User: A phenylalanine sits among the many charged residues of this site on a TetR family transcriptional regulator from Actinomycetes. How does a nanobody fit against it?

The target sequence is: MNAPSTQDTACETPRPMRADARRNHQRIVECAREAFAEHGPDAPLDDIARRAGVGPGTLYRHFPHRDALIEAVYRSSIENLAARAFELMETHPPVEALELWFRAQVDYVMDKQSLAMTLKAAIDRGSEAFTLCSKLITEAATTMLRNAQATGLIRPELEPRDLLRLGHGIGVACDNAPEAADRLIAVTLAGLRTPG

The starting nanobody is: QVQLQESGGGLVQAGGSLRLSCAASGRNTGILLTGWYRQAPGKERELVATISLVENAEYADSVRGRFTIARDNAKNTVYLQMNSLNPEDTAVYYCNAYAFDRRNGTIELYWGQGTQVTVSS

Predicted complex (target, then binder):
């Protein structure tokens, strides 16, 4: 055994990752998320490696290019948003869970707009990673909405894509305007309820 | 940890059928979105079919009408029924699944080891 195997990137044949390498991968992505939030997608990669407690060579082996790291951060954020939906449905009544998740979605869009613009070409190509994330978030929205509609308190004609479009629209329109986002979220959530 | 194991591959004549199975095992087996992918020699892995927790199924155009995906939540198993097989369907078939870990509040994507399907003319 001369050297560790190179880790797979997106769309490669699946391989198990050593526990140590998985922890490094996750730590790099978390530190990158923070750095991109503070400095945008141009945050220095050396600073990210330093925050993560890894050498630059280790960061390069996980993420050969800046775009690969930005993609991983974007993917991770979508996966976290989906996970939040399932967590909320287990810990809150259905309508409250929907409302909390909708707020989380708007916040996500406001925080990740610059990363999405950077990755537009990759998103437009419909790479496997983005396709999987899109299907995952659609599943989360579908499950959340049907759970809430089963109470009779949420308009039955709404489709899961409507929730995603509304959250996206508010998040894009209210970039750097959190008080406006709060107002539009409140108006939207009131409008989702069955008239009565 | 979730583990995915594919089975049901093999050699089949053109026009024949195979049924692939993917069984999920391990702790916290709350399986969400799951699907089948394939990789032919020298090509990139491509989507074949997905099925959501609420059983919405989607298919690649190349297999629509010939392949059917289904899931059995009691057995934590997803199936791919492949009919009217042709040599272009020859590939290693992989299943994947997103699984929700209630302890950590996280979702992770898992892949199986793959099963070979060979369609002879």
């Amino acid at each position: 055994m001369n050297a560790p195997s190179t880790q797979d990137t997106a769309c490669e044949t699946p391989r198990p990752m050593r526990a140590d390498a998985r922890r490094n991968h996750q730590r790099i992505v978390e530190c990158a998320r923070e750095a991109f939030a503070e400095h945008g997608p141009d945050a220095p990669l050396d600073d990210i490696a330093r925050r993560a407690g890894v050498g630059p060579g280790t960061l390069y082996r996980h993420f050969p290019h800046r775009d690969a790291l930005i993609e991983a951060v974007y993917r991770s954020s979508i996966e976290n948003l989906a996970a939040r939906a399932f967590e909320l449905m287990e810990t809150h009544p259905p309508v409250e869970a929907l409302e909390l998740w909708f707020r989380a979605q708007v916040d996500y869009v406001m925080d990740k707009q610059s990363l999405a613009m950077t990755l537009k070409a990759a998103i437009d190509r419909g790479s496997e990673a983005f396709t999987l994330c899109s299907k995952l978030i659609t599943e989360a929205a579908t499950t959340m909405l049907r759970n809430a509609q089963a109470t009779g308190l949420i308009r039955p004609e709404l489709e899961p894509r409507d929730l995603l479009r509304l959250g996206h629209g508010i998040g894009v329109a209210c970039d750097n305007a959190p008080e406006a986002a709060d107002r539009l979220i409140a108006v939207t959530l009131a409008g989702l309820r069955t008239p009565g | 940890q979730v583990q995915l194991q594919e089975s049901g591959g093999g050699l089949v004549q053109a026009g024949g059928s195979l049924r692939l199975s993917c069984a999920a095992s391990g702790r916290n087996t709350g399986i969400l979105l799951t699907g089948w992918y394939r990789q032919a020699p020298g090509k990139e892995r491509e989507l074949v079919a997905t099925i959501s927790l609420v059983e919405n199924a989607e298919y690649a155009d190349s297999v629509r009408g010939r392949f059917t995906i289904a899931r059995d939540n009691a057995k934590n198993t997803v199936y791919l029924q492949m009919n009217s097989l042709n040599p272009e369907d020859t590939a290693v078939y992989y299943c994947n699944a997103y699984a929700f870990d209630r302890r950590n509040g996280t979702i992770e994507l898992y892949w199986g080891q793959g099963t070979q399907v060979t369609v002879s003319s």

Model: That residue is the target's F86, and the nanobody meets it with L32 in CDR1 and F100 and I107 in CDR3. Nearby, binder backbone hydrogen bonds reach target E139, while binder R45, E58 and R102 form salt bridges with target E128, K135 and E90, respectively. Numbering runs sequentially along each chain, without an antibody scheme. Every structure and effect here is a model's prediction, and no binding has been measured.

User: What does the replacement S52R do in CDR2?

Model: It is predicted to destabilize the complex severely. S52 only grazes target E139, and with arginine the model finds no reliable binding arrangement. The charge suits a glutamate, but the long side chain probably lacks room.

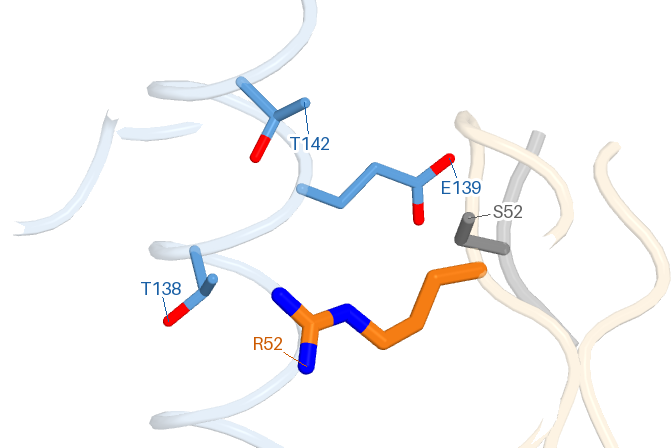
S52R, overlaid on the earlier pose, near target T138, E139 and T142, with the old side chain gray, the new one orange and target residues blue. The close-ups each come from a single predicted structure, whose polar contacts are dashed; the text goes by what most predictions agree on, which may be fewer bonds.

User: And Y98L, in CDR3?

Model: Predicted affinity falls sharply. Y98 hydrogen bonds to target E79 and rests against E79 and L136, whereas the leucine variant cannot be placed with confidence. Leucine may be too short, and the wrong shape, to stand in for a flat ring.

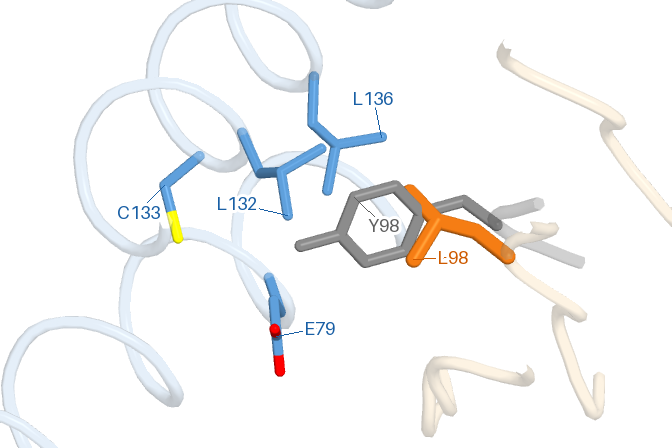
Y98L, overlaid on the earlier pose, with target E79, L132, C133 and L136.

User: How does L53F fare in CDR2?

Model: It is expected to be a weaker binder. The backbone hydrogen bond to target E139 survives, and the ring adds contact with that residue. These contacts don't explain the decline.

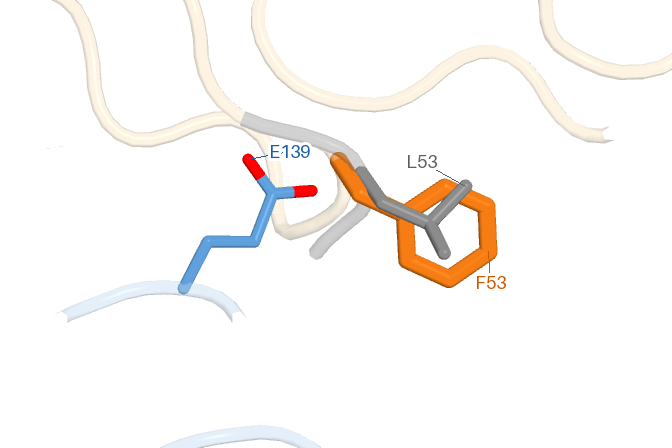
L53F beside target E139.

User: What about S52V?

Model: This variant is predicted to bind far more weakly. Serine's light touch on target E139 gives way to an uncertain placement of the whole nanobody. Valine is small but lacks a hydroxyl, which may matter beside a carboxylate.

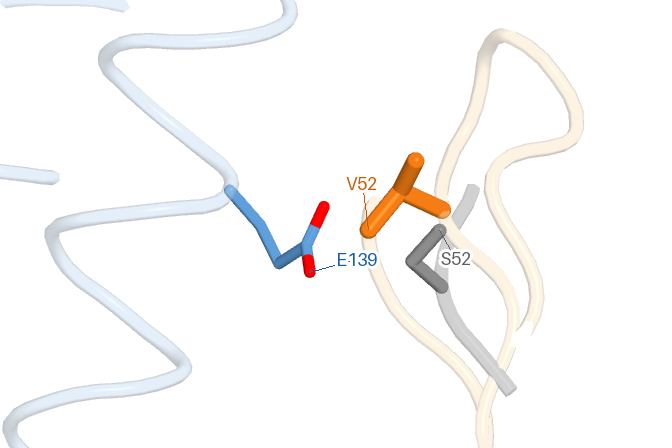
S52V beside target E139.

User: The next step combines S52T and Y98F. What happens?

Model: The pair is predicted to stabilize the complex greatly, and this design becomes the current lead. T52 sits against target E139, which serine hardly reached. F98 gives up the hydrogen bond to target E79 but still contacts E79 and L136, and adds L132. Binder I107 also reaches E79.

Threonine has valine's shape while keeping a hydroxyl, and phenylalanine keeps the ring that leucine lacked. Both are plausible fits, but neither replacement can be credited separately.

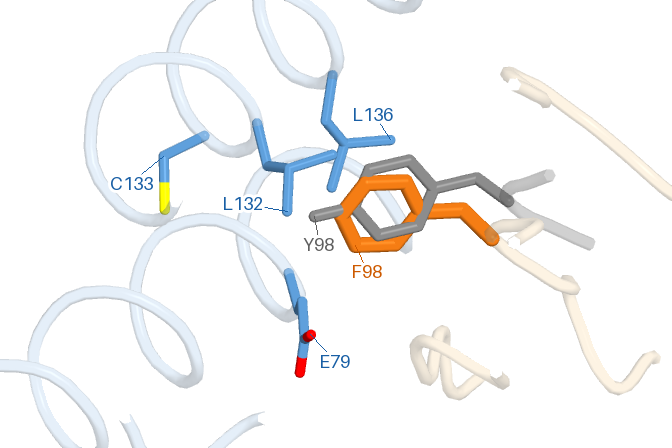
Y98F with target E79, L132, C133 and L136.

User: What does E108D do in CDR3?

Model: Predicted affinity is about unchanged, and the current lead stays. E108 forms a salt bridge with target R22 and a hydrogen bond with Q26. The shorter aspartate loses both and lies near the like charge of target E79. That looks costly, so the contacts don't account for the neutral result.

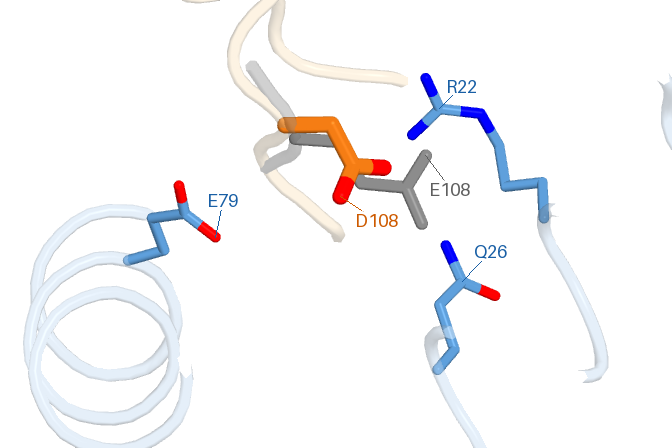
E108D with target R22, Q26 and E79.

User: And its neighbor, with I107A?

Model: A much weaker binder is expected. I107 nestles among target E79, A82, A83, F86 and L136, and with alanine no dependable pose emerges. A lone methyl group probably leaves this largely hydrophobic hollow unfilled.

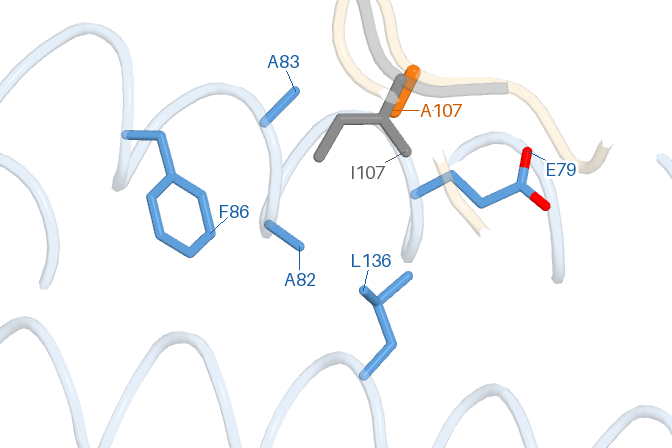
I107A with target E79, A82, A83, F86 and L136.

User: What comes of L32K in CDR1?

Model: It is predicted to destabilize the complex strongly. L32 lies against target F86, while the lysine variant has no trustworthy placement. Target E139 is nearby, but bringing a charge into a nonpolar contact probably costs more than any attraction repays.

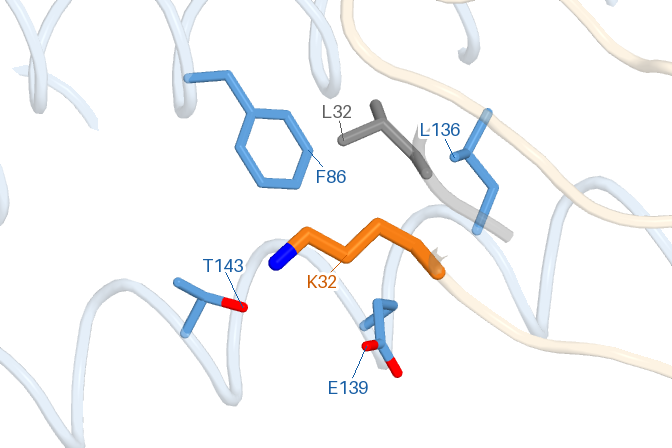
L32K with target F86, L136, E139 and T143.

User: Suppose L32K comes together with N56W in CDR2?

Model: Again, predicted affinity falls far below that of the current lead. L32 normally meets target F86 and N56 brushes target R146, but the model cannot settle on a pose for this variant. Since L32K does that alone, the step says little about tryptophan.

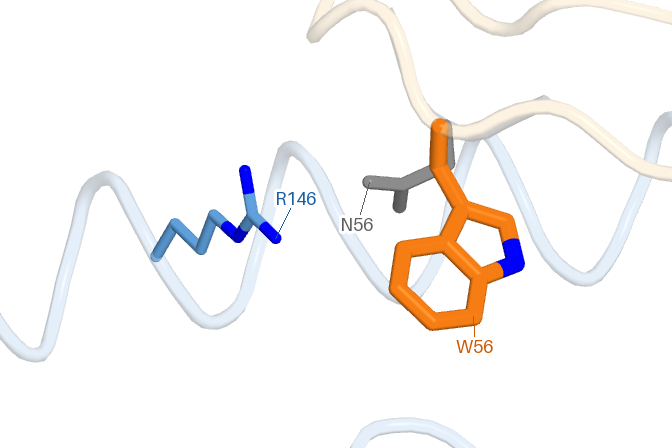
N56W, overlaid on the earlier pose, near target R146.

User: How about T50I with L53Y, both in CDR2?

Model: Together they are predicted to bind much more weakly. I50 contacts target K135 just as threonine does, and Y53 keeps the backbone hydrogen bond to target E139, so the contacts offer no explanation. Both aromatic residues tried at 53 appear in poorer designs, though T50I could contribute here.

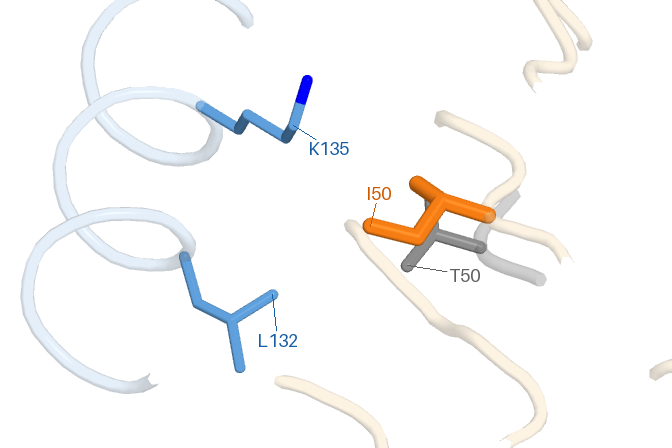
T50I with target L132 and K135.

User: What is the effect of L32N with G105V, in CDR1 and CDR3?

Model: This combination is expected to be a far weaker binder. In the current lead, L32 meets target F86 and G105 skims target A83. The variant yields no convincing pose. Asparagine may be too polar for F86, or valine may strain a loop that relies on glycine; the step cannot separate the two.

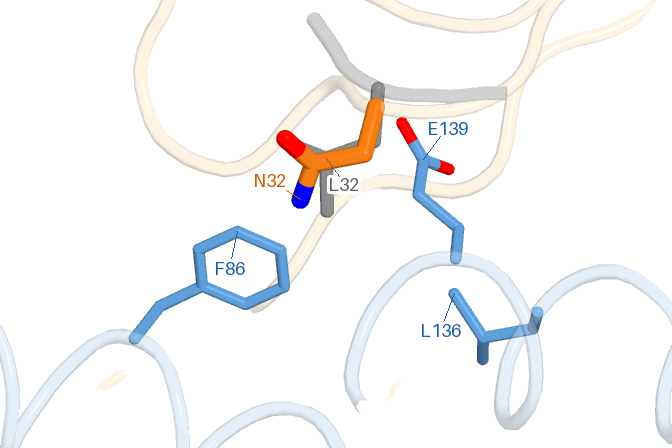
L32N, overlaid on the earlier pose, with target F86, L136 and E139.

User: And N56G on its own?

Model: Predicted affinity falls steeply. N56 makes only glancing contact with target R146, and glycine makes no lasting contact. Binder V54 gains contact with target T142, but the L33 backbone bond to E139, the I107 contact with E79 and the E108 bond to Q26 all disappear. Glycine may loosen CDR2 enough to unsettle the wider interface.

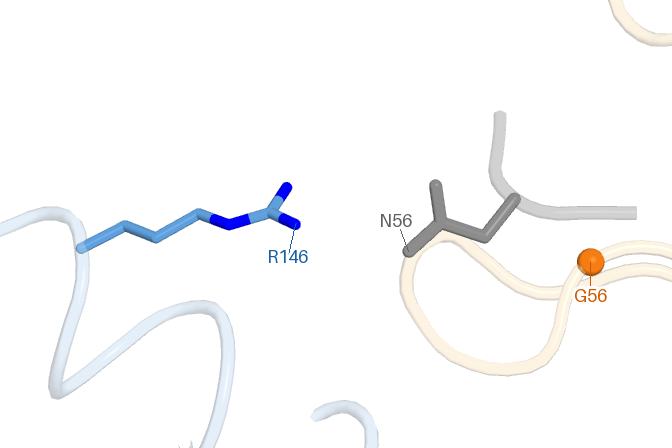
N56G near target R146.

User: What does V54S do in the same loop?

Model: It is predicted to bind more tightly, and it becomes the current lead. Valine grazes target R146, whereas serine lightly touches E139. Binder F98 and L109 both gain contact with target R75, although the L33 backbone bond to E139 is lost. A small polar residue probably suits this charged edge better, but the benefit may be partly indirect.

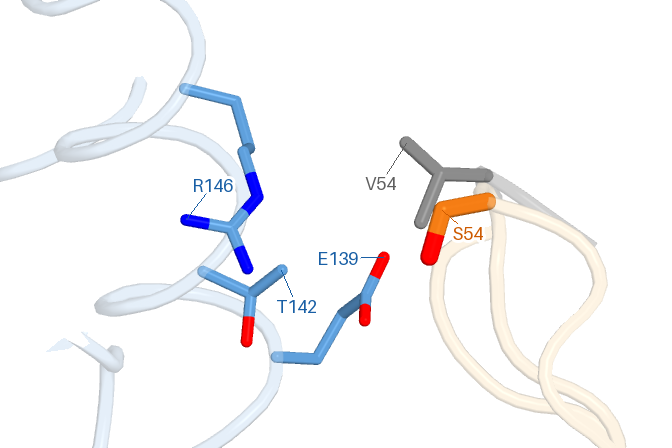
V54S with target E139, T142 and R146.

User: What happens with I107M and L109W in CDR3?

Model: They are predicted to destabilize the complex considerably. M107 keeps target A83 and F86 but loses E79, A82 and L136. W109 trades leucine's contact with target R75 for a hydrogen bond to E79.

The nanobody shifts. Binder L32 gains contact with E139, L33 moves from K135 to L136, and T52 bonds to E139, but the R45 salt bridge to E128 and the L53 backbone bond to E139 break. Methionine may fill the hollow poorly, or tryptophan's bulk may displace the loop.

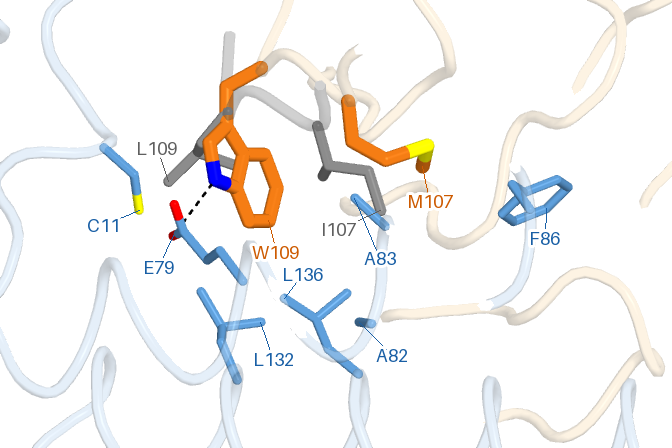
I107M and L109W with target C11, E79, A82, A83, F86, L132 and L136.

User: How does N56D compare?

Model: Predicted affinity holds roughly level, so the replacement is not carried forward. N56 has no persistent target contact in the current lead. Aspartate forms a salt bridge with target R146, and the L33 backbone bond to E139 returns. A salt bridge at the rim may add little because water already solvates both charges well.

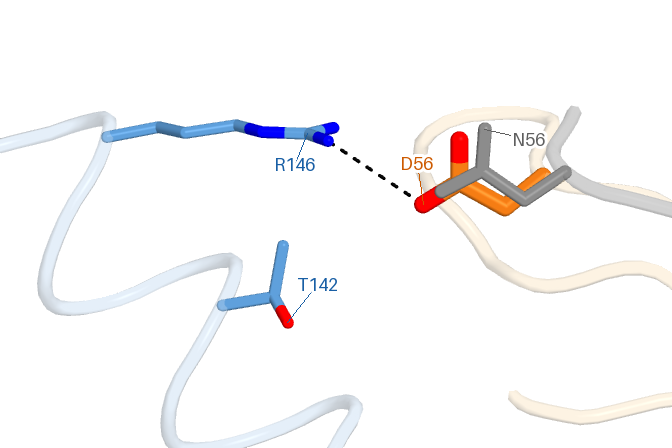
N56D with target T142 and R146.

User: And L109V?

Model: The variant is predicted to bind more weakly. Leucine reaches target R75, while the shorter valine holds no contact. The pose moves, and binder F98 loses R75 and E79 while L53 loses its backbone bond to E139. New contacts from L32 to L136, and from T52 and L53 to E139, apparently don't compensate. Leucine's reach may help seat CDR3.

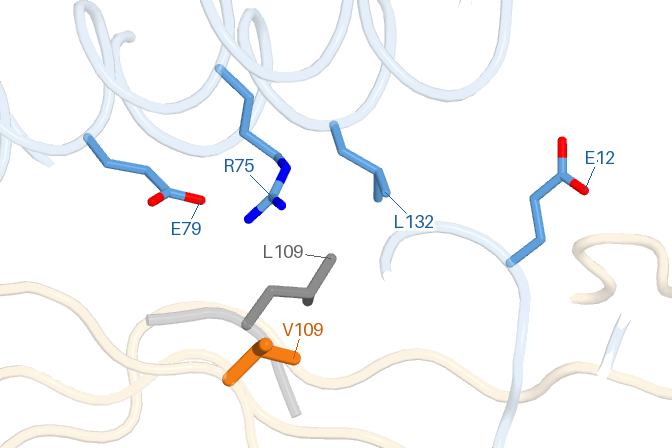
L109V with target E12, R75, E79 and L132.

User: What about L32I?

Model: Predicted affinity rises, making this the current lead. Isoleucine keeps the contact with target F86 and adds L136 and E139. Binder T52 gains a hydrogen bond to E139, and L53 now lies against F86 and E139. Unlike lysine or asparagine, isoleucine preserves the hydrophobic character, and its earlier branch point seems to fit between the two helices better.

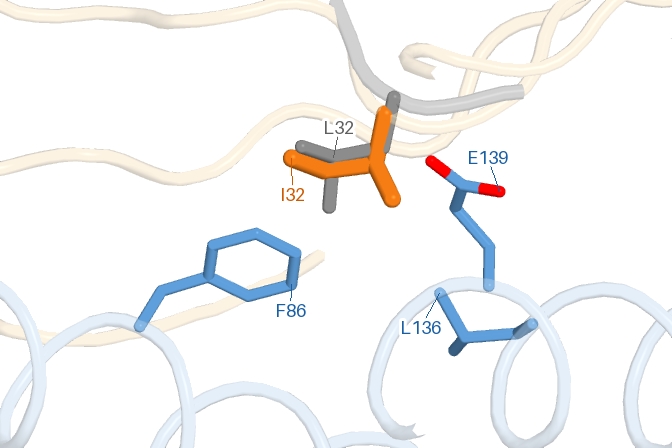
L32I with target F86, L136 and E139.

User: Which design comes out best overall?

Model: The one carrying L32I, S52T, V54S and Y98F. It is expected to be a much stronger binder than the starting nanobody, and its interface is modelled with confidence.

Its sequence is: QVQLQESGGGLVQAGGSLRLSCAASGRNTGIILTGWYRQAPGKERELVATITLSENAEYADSVRGRFTIARDNAKNTVYLQMNSLNPEDTAVYYCNAFAFDRRNGTIELYWGQGTQVTVSS

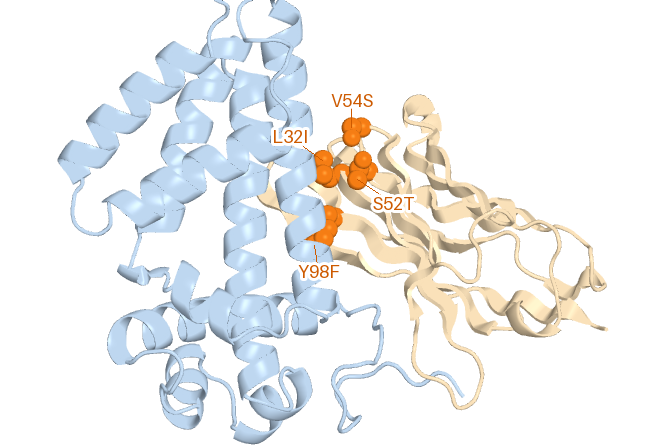
The final complex, with the target pale blue, the binder pale orange and the side chains that differ from the start as orange spheres.

User: So what does this target want from a binder?

Model: The predictions favor a closely fitted hydrophobic center around target F86 and L136, with isoleucine at binder positions 32 and 107. An aromatic ring at 98 covers target L132 and L136, F100 adds contact with F86, and leucine at 109 reaches target R75.

Around target E139, they favor small hydroxyl-bearing residues at binder 52 and 54, both of which hydrogen bond to it in the final model, with leucine between them. Salt bridges from binder R45, E58 and R102 border the site, though their value is untested. Gaining a salt bridge at 56 or losing one at 108 makes little predicted difference.

They argue against lysine at 32, arginine or valine at 52, aromatic residues at 53, glycine at 56, and trimming 98 to leucine, 107 to alanine or 109 to valine.